Interviewer: The target is a bacterial secondary thiamine-phosphate synthase enzyme.

Target sequence: MKLSEVSVRTGRRYEFVSITEEVRRAVARSGVREGVCVVSSSHTTAAVTVNEDYDPDVARDLTAASEALINALDVSFEHAEGNSDSHLLASLFGQSETLLVRDGELQLGRWQGVFLAEFDGPRDRTVRVAVLAG

Starting minibinder sequence: SQVEYLQKAKDAFNKLLALVIKLIKSDDKKEGEQIVKDIFDYANASIKKYSGDPDLVSRIQLLRFLFGQLFYKKFIKPEEDKNKNGHH

Modelled complex:
């Protein structure tokens, strides 16, 4: 297993930041030719998700959708101290993605990319990349 | 394979999310009602199809709940506010 980290600086409370190229570089550096790549967040208020990374409007739409879903809640977060929306959204999008590695390359569809989804920014975030031969 | 199954399950979640985005952008109530039907139908079918993935099922159920609140606020509540004089 080859483990590395990707550092991400986020600038807004809700933000989807492409880390596709950083993950590709981590896979290339791993020396793994055939296997799997696990990309994960250790943060309870940020997610890792795969979505379209071609049209930048998609990341903006995902941010807007996240805001709209939270703003539509007519629920008091009386038990939550400041960032229950952040925990909810991170749980919704998930903490990790698993992708194939073939010929030493991360396997993504033509339009796909890997995002760090920030829900409690601005922050400096760490994303873990584990590449396993198999 | 296991990885291919996980990727298909993720694709199902992302299709639901795209429909939610389509609803957010819609200004027409009849279009919105059709999108709502599509979301509920696809969510329910996905929960059944991917019942072996409890994490995905939980995320789809959460999205369905949040989506229901969004639909109510965007399309139902404004009509109810207009009809406050109505009885029943």
């Amino acid at each position: 297993m080859k483990l590395s980290e990707v550092s991400v600086r986020t600038g807004r409370r809700y933000e989807f930041v492409s880390i596709t190229e950083e993950v590709r570089r981590a896979v290339a550096r791993s020396g793994v030719r055939e296997g799997v790549c696990v990309v994960s967040s250790s943060h309870t208020t940020a997610a890792v998700t795969v979505n379209e990374d071609y049209d930048p409007d998609v990341a903006r739409d995902l941010t807007a959708a996240s805001e709209a879903l939270i703003n539509a809640l007519d629920v008091s977060f009386e038990h939550a101290e400041g960032n229950s929306d952040s925990h909810l959204l991170a749980s919704l999008f998930g903490q990790s993605e698993t992708l194939l590695v073939r010929d030493g390359e991360l396997q993504l569809g033509r339009w796909q990319g890997v995002f760090l989804a920030e829900f409690d920014g601005p922050r400096d975030r760490t994303v873990r990349v584990a590449v396993l031969a198999g | 394979s296991q990885v291919e199954y996980l990727q298909k399950a993720k694709d199902a979640f992302n299709k639901l999310l795209a429909l939610v985005i389509k609803l957010i952008k819609s200004d027409d109530k009849k279009e919105g009602e059709q999108i709502v039907k599509d979301i509920f139908d696809y969510a329910n079918a996905s929960i059944k199809k991917y019942s072996g993935d409890p994490d995905l099922v939980s995320r789809i159920q959460l999205l369905r709940f949040l989506f229901g609140q969004l639909f109510y606020k965007k399309f139902i509540k404004p009509e109810e506010d207009k009809n406050k004089n109505g009885h029943h």

Designer: All structures and binding effects here are computed predictions rather than measurements.

Interviewer: What happens with the binder edits Q7->I and Q69->L?

Designer: The design is predicted to bind more weakly, so the start remains the incumbent. On binder helix 1, Q7 only grazes target T98, L99 and L100, while isoleucine settles against L100. On helix 3, leucine keeps Q69's contact with target A72 and adds L73. These added nonpolar contacts don't explain the decline.

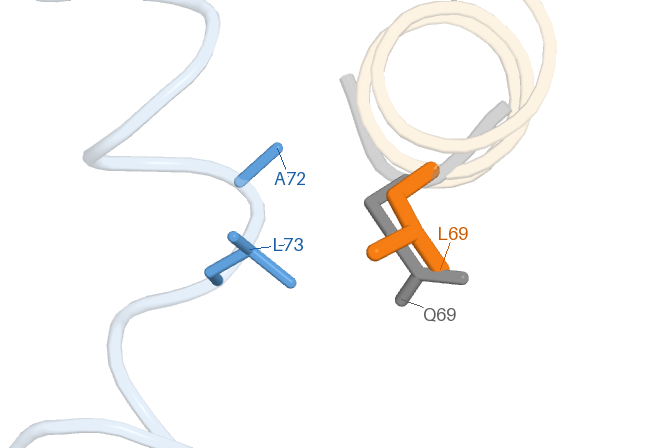
Binder edit Q69->L beside target A72 and L73, with the old side chain gray, the new one orange and target residues blue. Only one of the repeated predictions is pictured each time, with dashes for its possible hydrogen bonds; the text follows the consensus of the predictions, so the two can differ.

Interviewer: How about N14->H and L17->W, both on helix 1?

Designer: This pair is predicted to bind far more weakly. Binder N14 hydrogen-bonds to the backbone of target V50; histidine loses that bond and rests against target N51. Binder L17 meets target L62 and F93, and tryptophan also reaches A65, L69 and L92. The lost bond, crowding by the large ring, or both could be responsible.

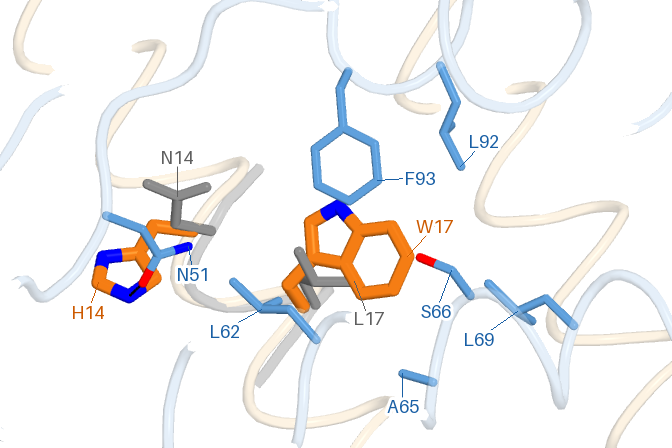
Binder edits N14->H and L17->W near target N51, L62, L69 and F93.

Interviewer: And F13->Y with L17->F, on the same helix?

Designer: Much weaker binding is predicted. Binder F13 lies against target L92, whereas tyrosine hydrogen-bonds to that residue's backbone. Phenylalanine at 17 keeps leucine's partners and adds target A65 and L69. Touching more of the target need not mean fitting it better.

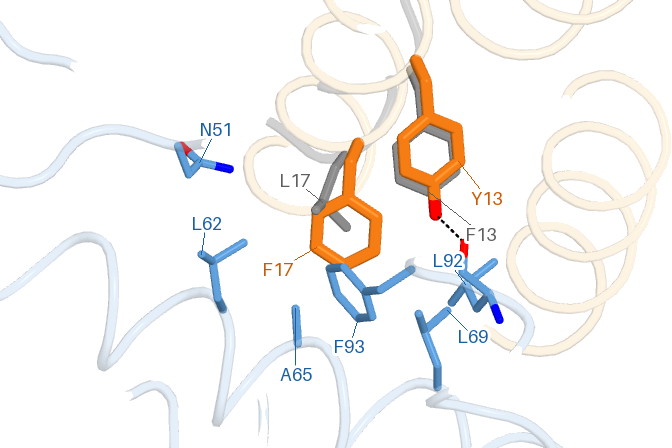
Binder edits F13->Y and L17->F among target L62, A65, L69, L92 and F93.

Interviewer: What if L17->F comes with F13->V instead?

Designer: That design is also predicted to bind far more weakly than the incumbent. Valine hardly reaches target L92, which the F13 ring covers, and binder F17 again spreads onto target A65 and L69. The shared L17->F edit is a suspect, though it is never seen alone.

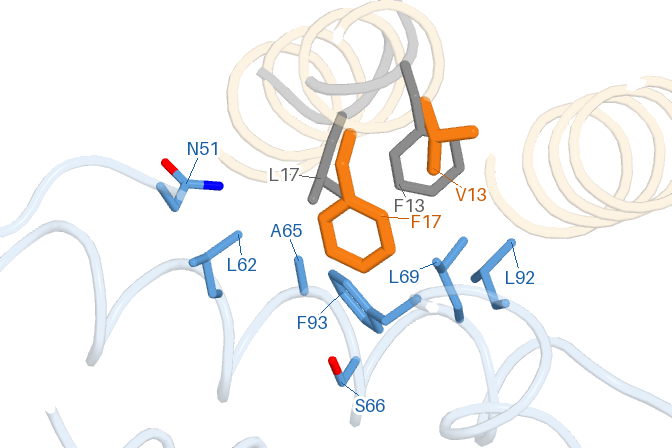
Binder edits F13->V and L17->F with target L62, A65, L69, L92 and F93.

Interviewer: What do K10->Q and K25->R do on helix 1?

Designer: Predicted binding is about unchanged, and the incumbent stays. Binder K10 forms a salt bridge with target E97; glutamine replaces it with hydrogen bonds to target T49 and E97. Arginine at 25 preserves lysine's salt bridge to target D61. These may be even trades, or small effects that cancel.

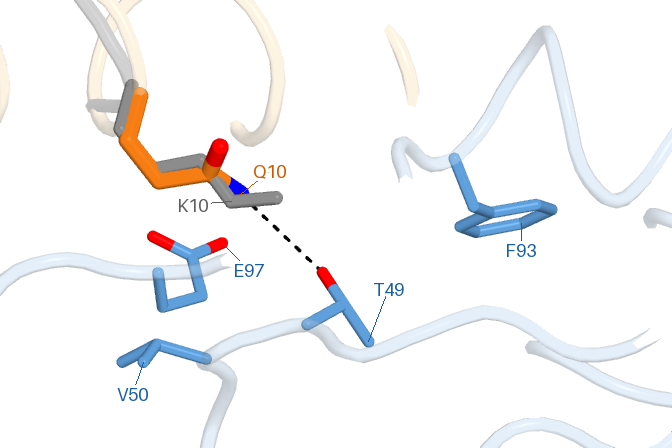
Binder edit K10->Q beside target T49, V50, F93 and E97.

Interviewer: How does L17->W fare alongside F65->K?

Designer: It is predicted to bind far more weakly. On helix 3, F65 just brushes target L73, and lysine makes no lasting contact. Tryptophan at 17 again extends beyond target L62 and F93 to A65, L69 and L92. Every design with an aromatic residue at 17 falls steeply, which suggests a space sized for leucine.

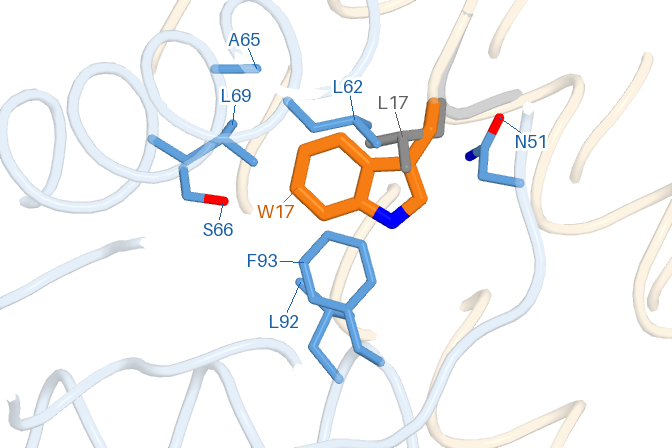
Binder edit L17->W among target L62, A65, L69, L92 and F93.

Interviewer: What about I21->Y on helix 1 and Q69->Y on helix 3?

Designer: The prediction is for much weaker binding. In the incumbent, I21 sits against target D61 and L62, and binder Q69 against target A72. The edited binder cannot be placed reliably, so its contacts are unknown. The tyrosines may be too bulky.

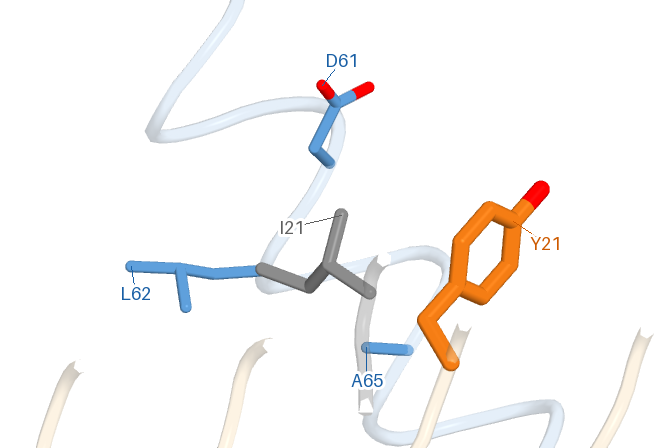
Binder edit I21->Y near target D61, L62 and A65.

Interviewer: And I21->Y paired with L66->W?

Designer: Again the design is predicted to bind far more weakly, and its position on the target is uncertain. Besides changing I21, it replaces a helix 3 leucine that nestles among target L69, L73 and L88. Either large ring could disrupt a close nonpolar fit.

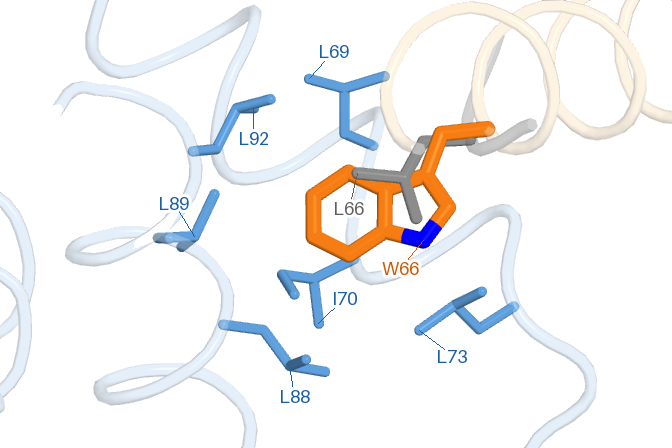
Binder edit L66->W amid target L69, L73, L88 and L92.

Interviewer: What comes of Q7->M and R59->M?

Designer: Binding is predicted to be far weaker, with no dependable model of the complex. Binder Q7 has only glancing contacts, but R59, on helix 3, leans on target L92 and hydrogen-bonds to its backbone. Methionine's side chain cannot donate that bond, a plausible cost, although the edits aren't separated.

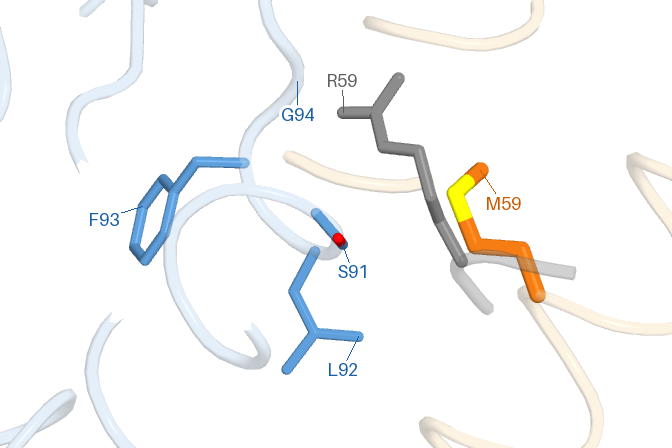
Binder edit R59->M beside target S91, L92, F93 and G94.

Interviewer: How about K10->Q with I24->V?

Designer: This design is predicted to bind more tightly and becomes the incumbent, so both edits carry forward. Glutamine again exchanges the salt bridge for hydrogen bonds to target T49 and E97. Valine, further along helix 1, keeps isoleucine's contacts with target A65 and A68. Since K10->Q gives no gain alongside K25->R, the smaller side chain may sit better against those alanines, but neither edit is isolated.

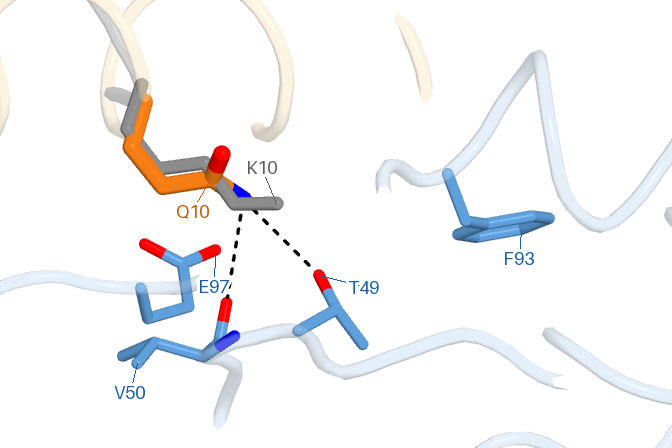
Binder edit K10->Q with target T49, V50, F93 and E97.

Interviewer: On that incumbent, what do I21->V and L63->V do?

Designer: They give a design predicted to bind far more weakly. Valine at 21 still meets target D61 but loses target L62. On helix 3, valine at 63 keeps leucine's contact with target L92, while binder Q69 slips away from target L73. The shorter side chains probably leave the interface underfilled.

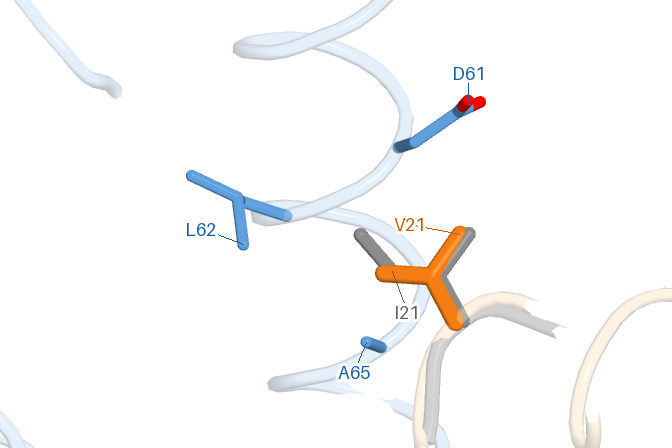
Binder edit I21->V near target D61, L62 and A65.

Interviewer: What about F13->G and K73->G?

Designer: Far weaker binding is predicted, and no trustworthy bound arrangement emerges. Glycine removes the ring that covers target L92. It also removes the helix 3 lysine that touches target N71 and A72 and hydrogen-bonds to the N71 backbone. Its flexibility may destabilize both binder helices too.

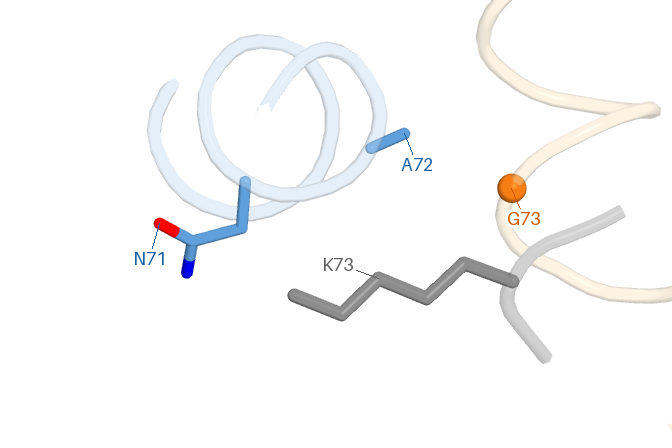
Binder edit K73->G beside target N71 and A72.

Interviewer: And Q10->H with N14->I?

Designer: The pair is predicted to bind much more weakly. Histidine keeps a hydrogen bond to target E97 but trades the one to T49 for the V50 backbone. Isoleucine rests against target N51 and cannot make asparagine's bond to V50. Both designs that replace binder N14 lose that bond from position 14, so its small amide may matter.

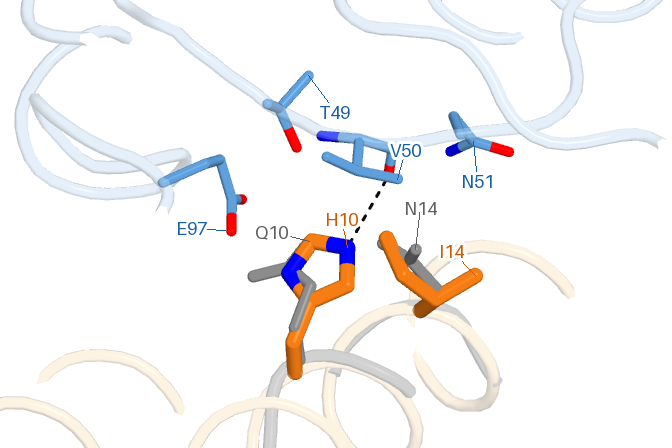
Binder edits Q10->H and N14->I by target T49, V50, N51 and E97.

Interviewer: How do L62->T and L66->V fare on binder helix 3?

Designer: That design is predicted to bind far more weakly. Both leucines reach target L88, and neither replacement does: threonine keeps only target L92, and valine keeps target L69 and L73. Elsewhere, binder V3 loses target T98, and binder Q10 its bond to target T49. This leucine-rich patch seems to need longer nonpolar side chains, and beta-branched residues also suit helices less well.

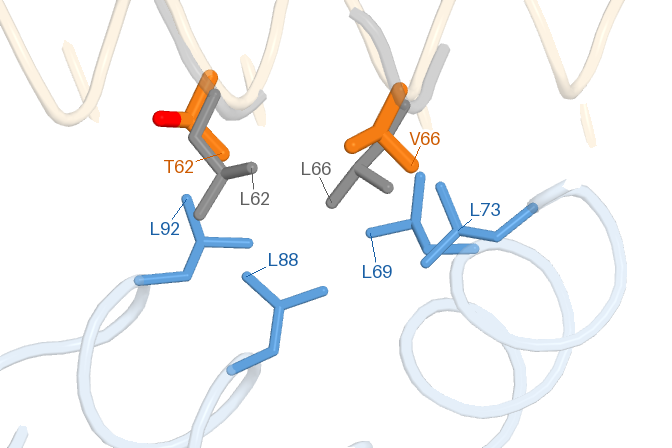
Binder edits L62->T and L66->V facing target L69, L73, L88 and L92.

Interviewer: What if the binder takes L62->W and F65->V?

Designer: It is predicted to bind more weakly. Tryptophan merely skims target L92, where leucine fits against both L88 and L92. Valine at 65 gives up a faint contact with target L73, and binder Q69 loses that residue too. Extra bulk apparently cannot substitute for leucine's shape.

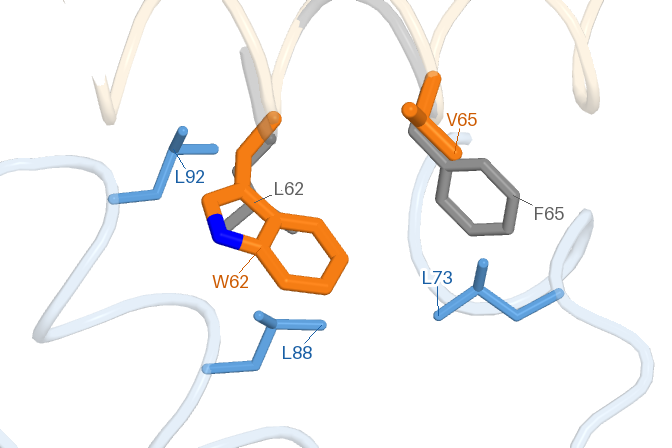
Binder edits L62->W and F65->V near target L73, L88 and L92.

Interviewer: What happens with Q2->Y and F67->V?

Designer: The design is predicted to bind more tightly and becomes the incumbent. Position 2, on helix 1, has no stable target contact before or after, and position 67, on helix 3, only grazes target L69 either way. New contacts appear elsewhere: binder V3, E4 and L6 meet target V36, L100 and T98, respectively. Helix 1 may settle differently, but the edited residues' own contacts don't explain the gain.

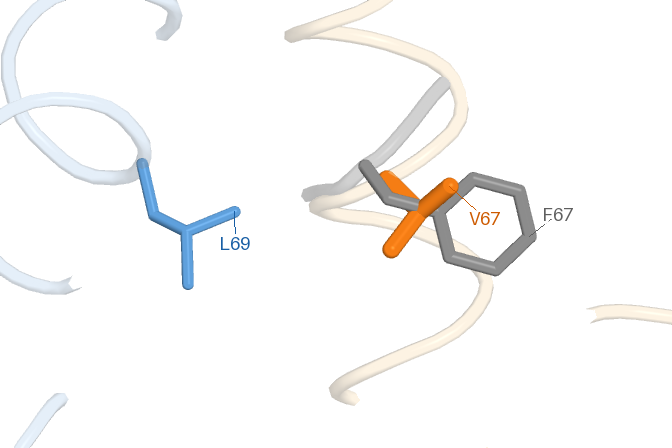
Binder edit F67->V beside target L69.

Interviewer: Which design ranks best overall?

Designer: This incumbent, carrying Q2->Y, K10->Q, I24->V and F67->V. It is predicted to bind far more tightly than the start, with a confidently modelled interface.

Its sequence is: SYVEYLQKAQDAFNKLLALVIKLVKSDDKKEGEQIVKDIFDYANASIKKYSGDPDLVSRIQLLRFLVGQLFYKKFIKPEEDKNKNGHH

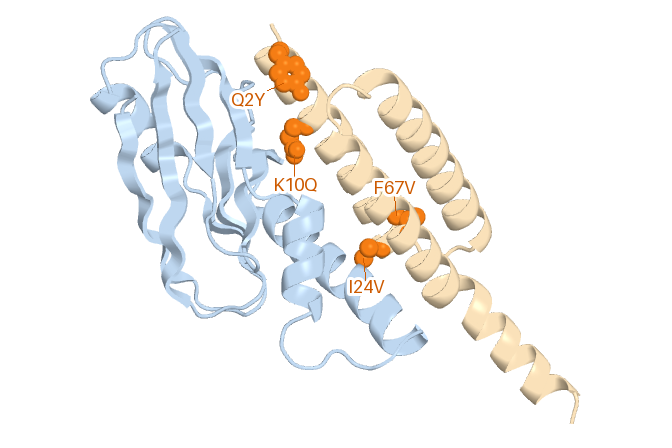
The whole final complex, with the target pale blue, the binder pale orange and side chains that differ from the start as orange spheres.

Interviewer: So what does this target want from a binder?

Designer: The predictions favor a closely sized nonpolar face on helices 1 and 3, though paired edits leave individual roles inferred. Binder F13 and L63 cover target L92, binder L17 and I21 meet target L62, and binder leucines 62 and 66 reach target L88. A compact valine at 24 suits target A65 and A68.

Around that face, they favor polar side chains with partners: binder Q10 bonding to target T49, and binder N14, R59 and K73 bonding to the target backbone at V50, L92 and N71, respectively. A positive residue at binder position 25 pairs with target D61. The best design also has tyrosine at 2 and valine at 67, whose roles may be indirect.

They disfavor designs with aromatic rings at binder positions 17, 21, 62 or 66, shortened side chains at 13, 21, 62, 63 or 66, or replacements that remove those backbone hydrogen bonds.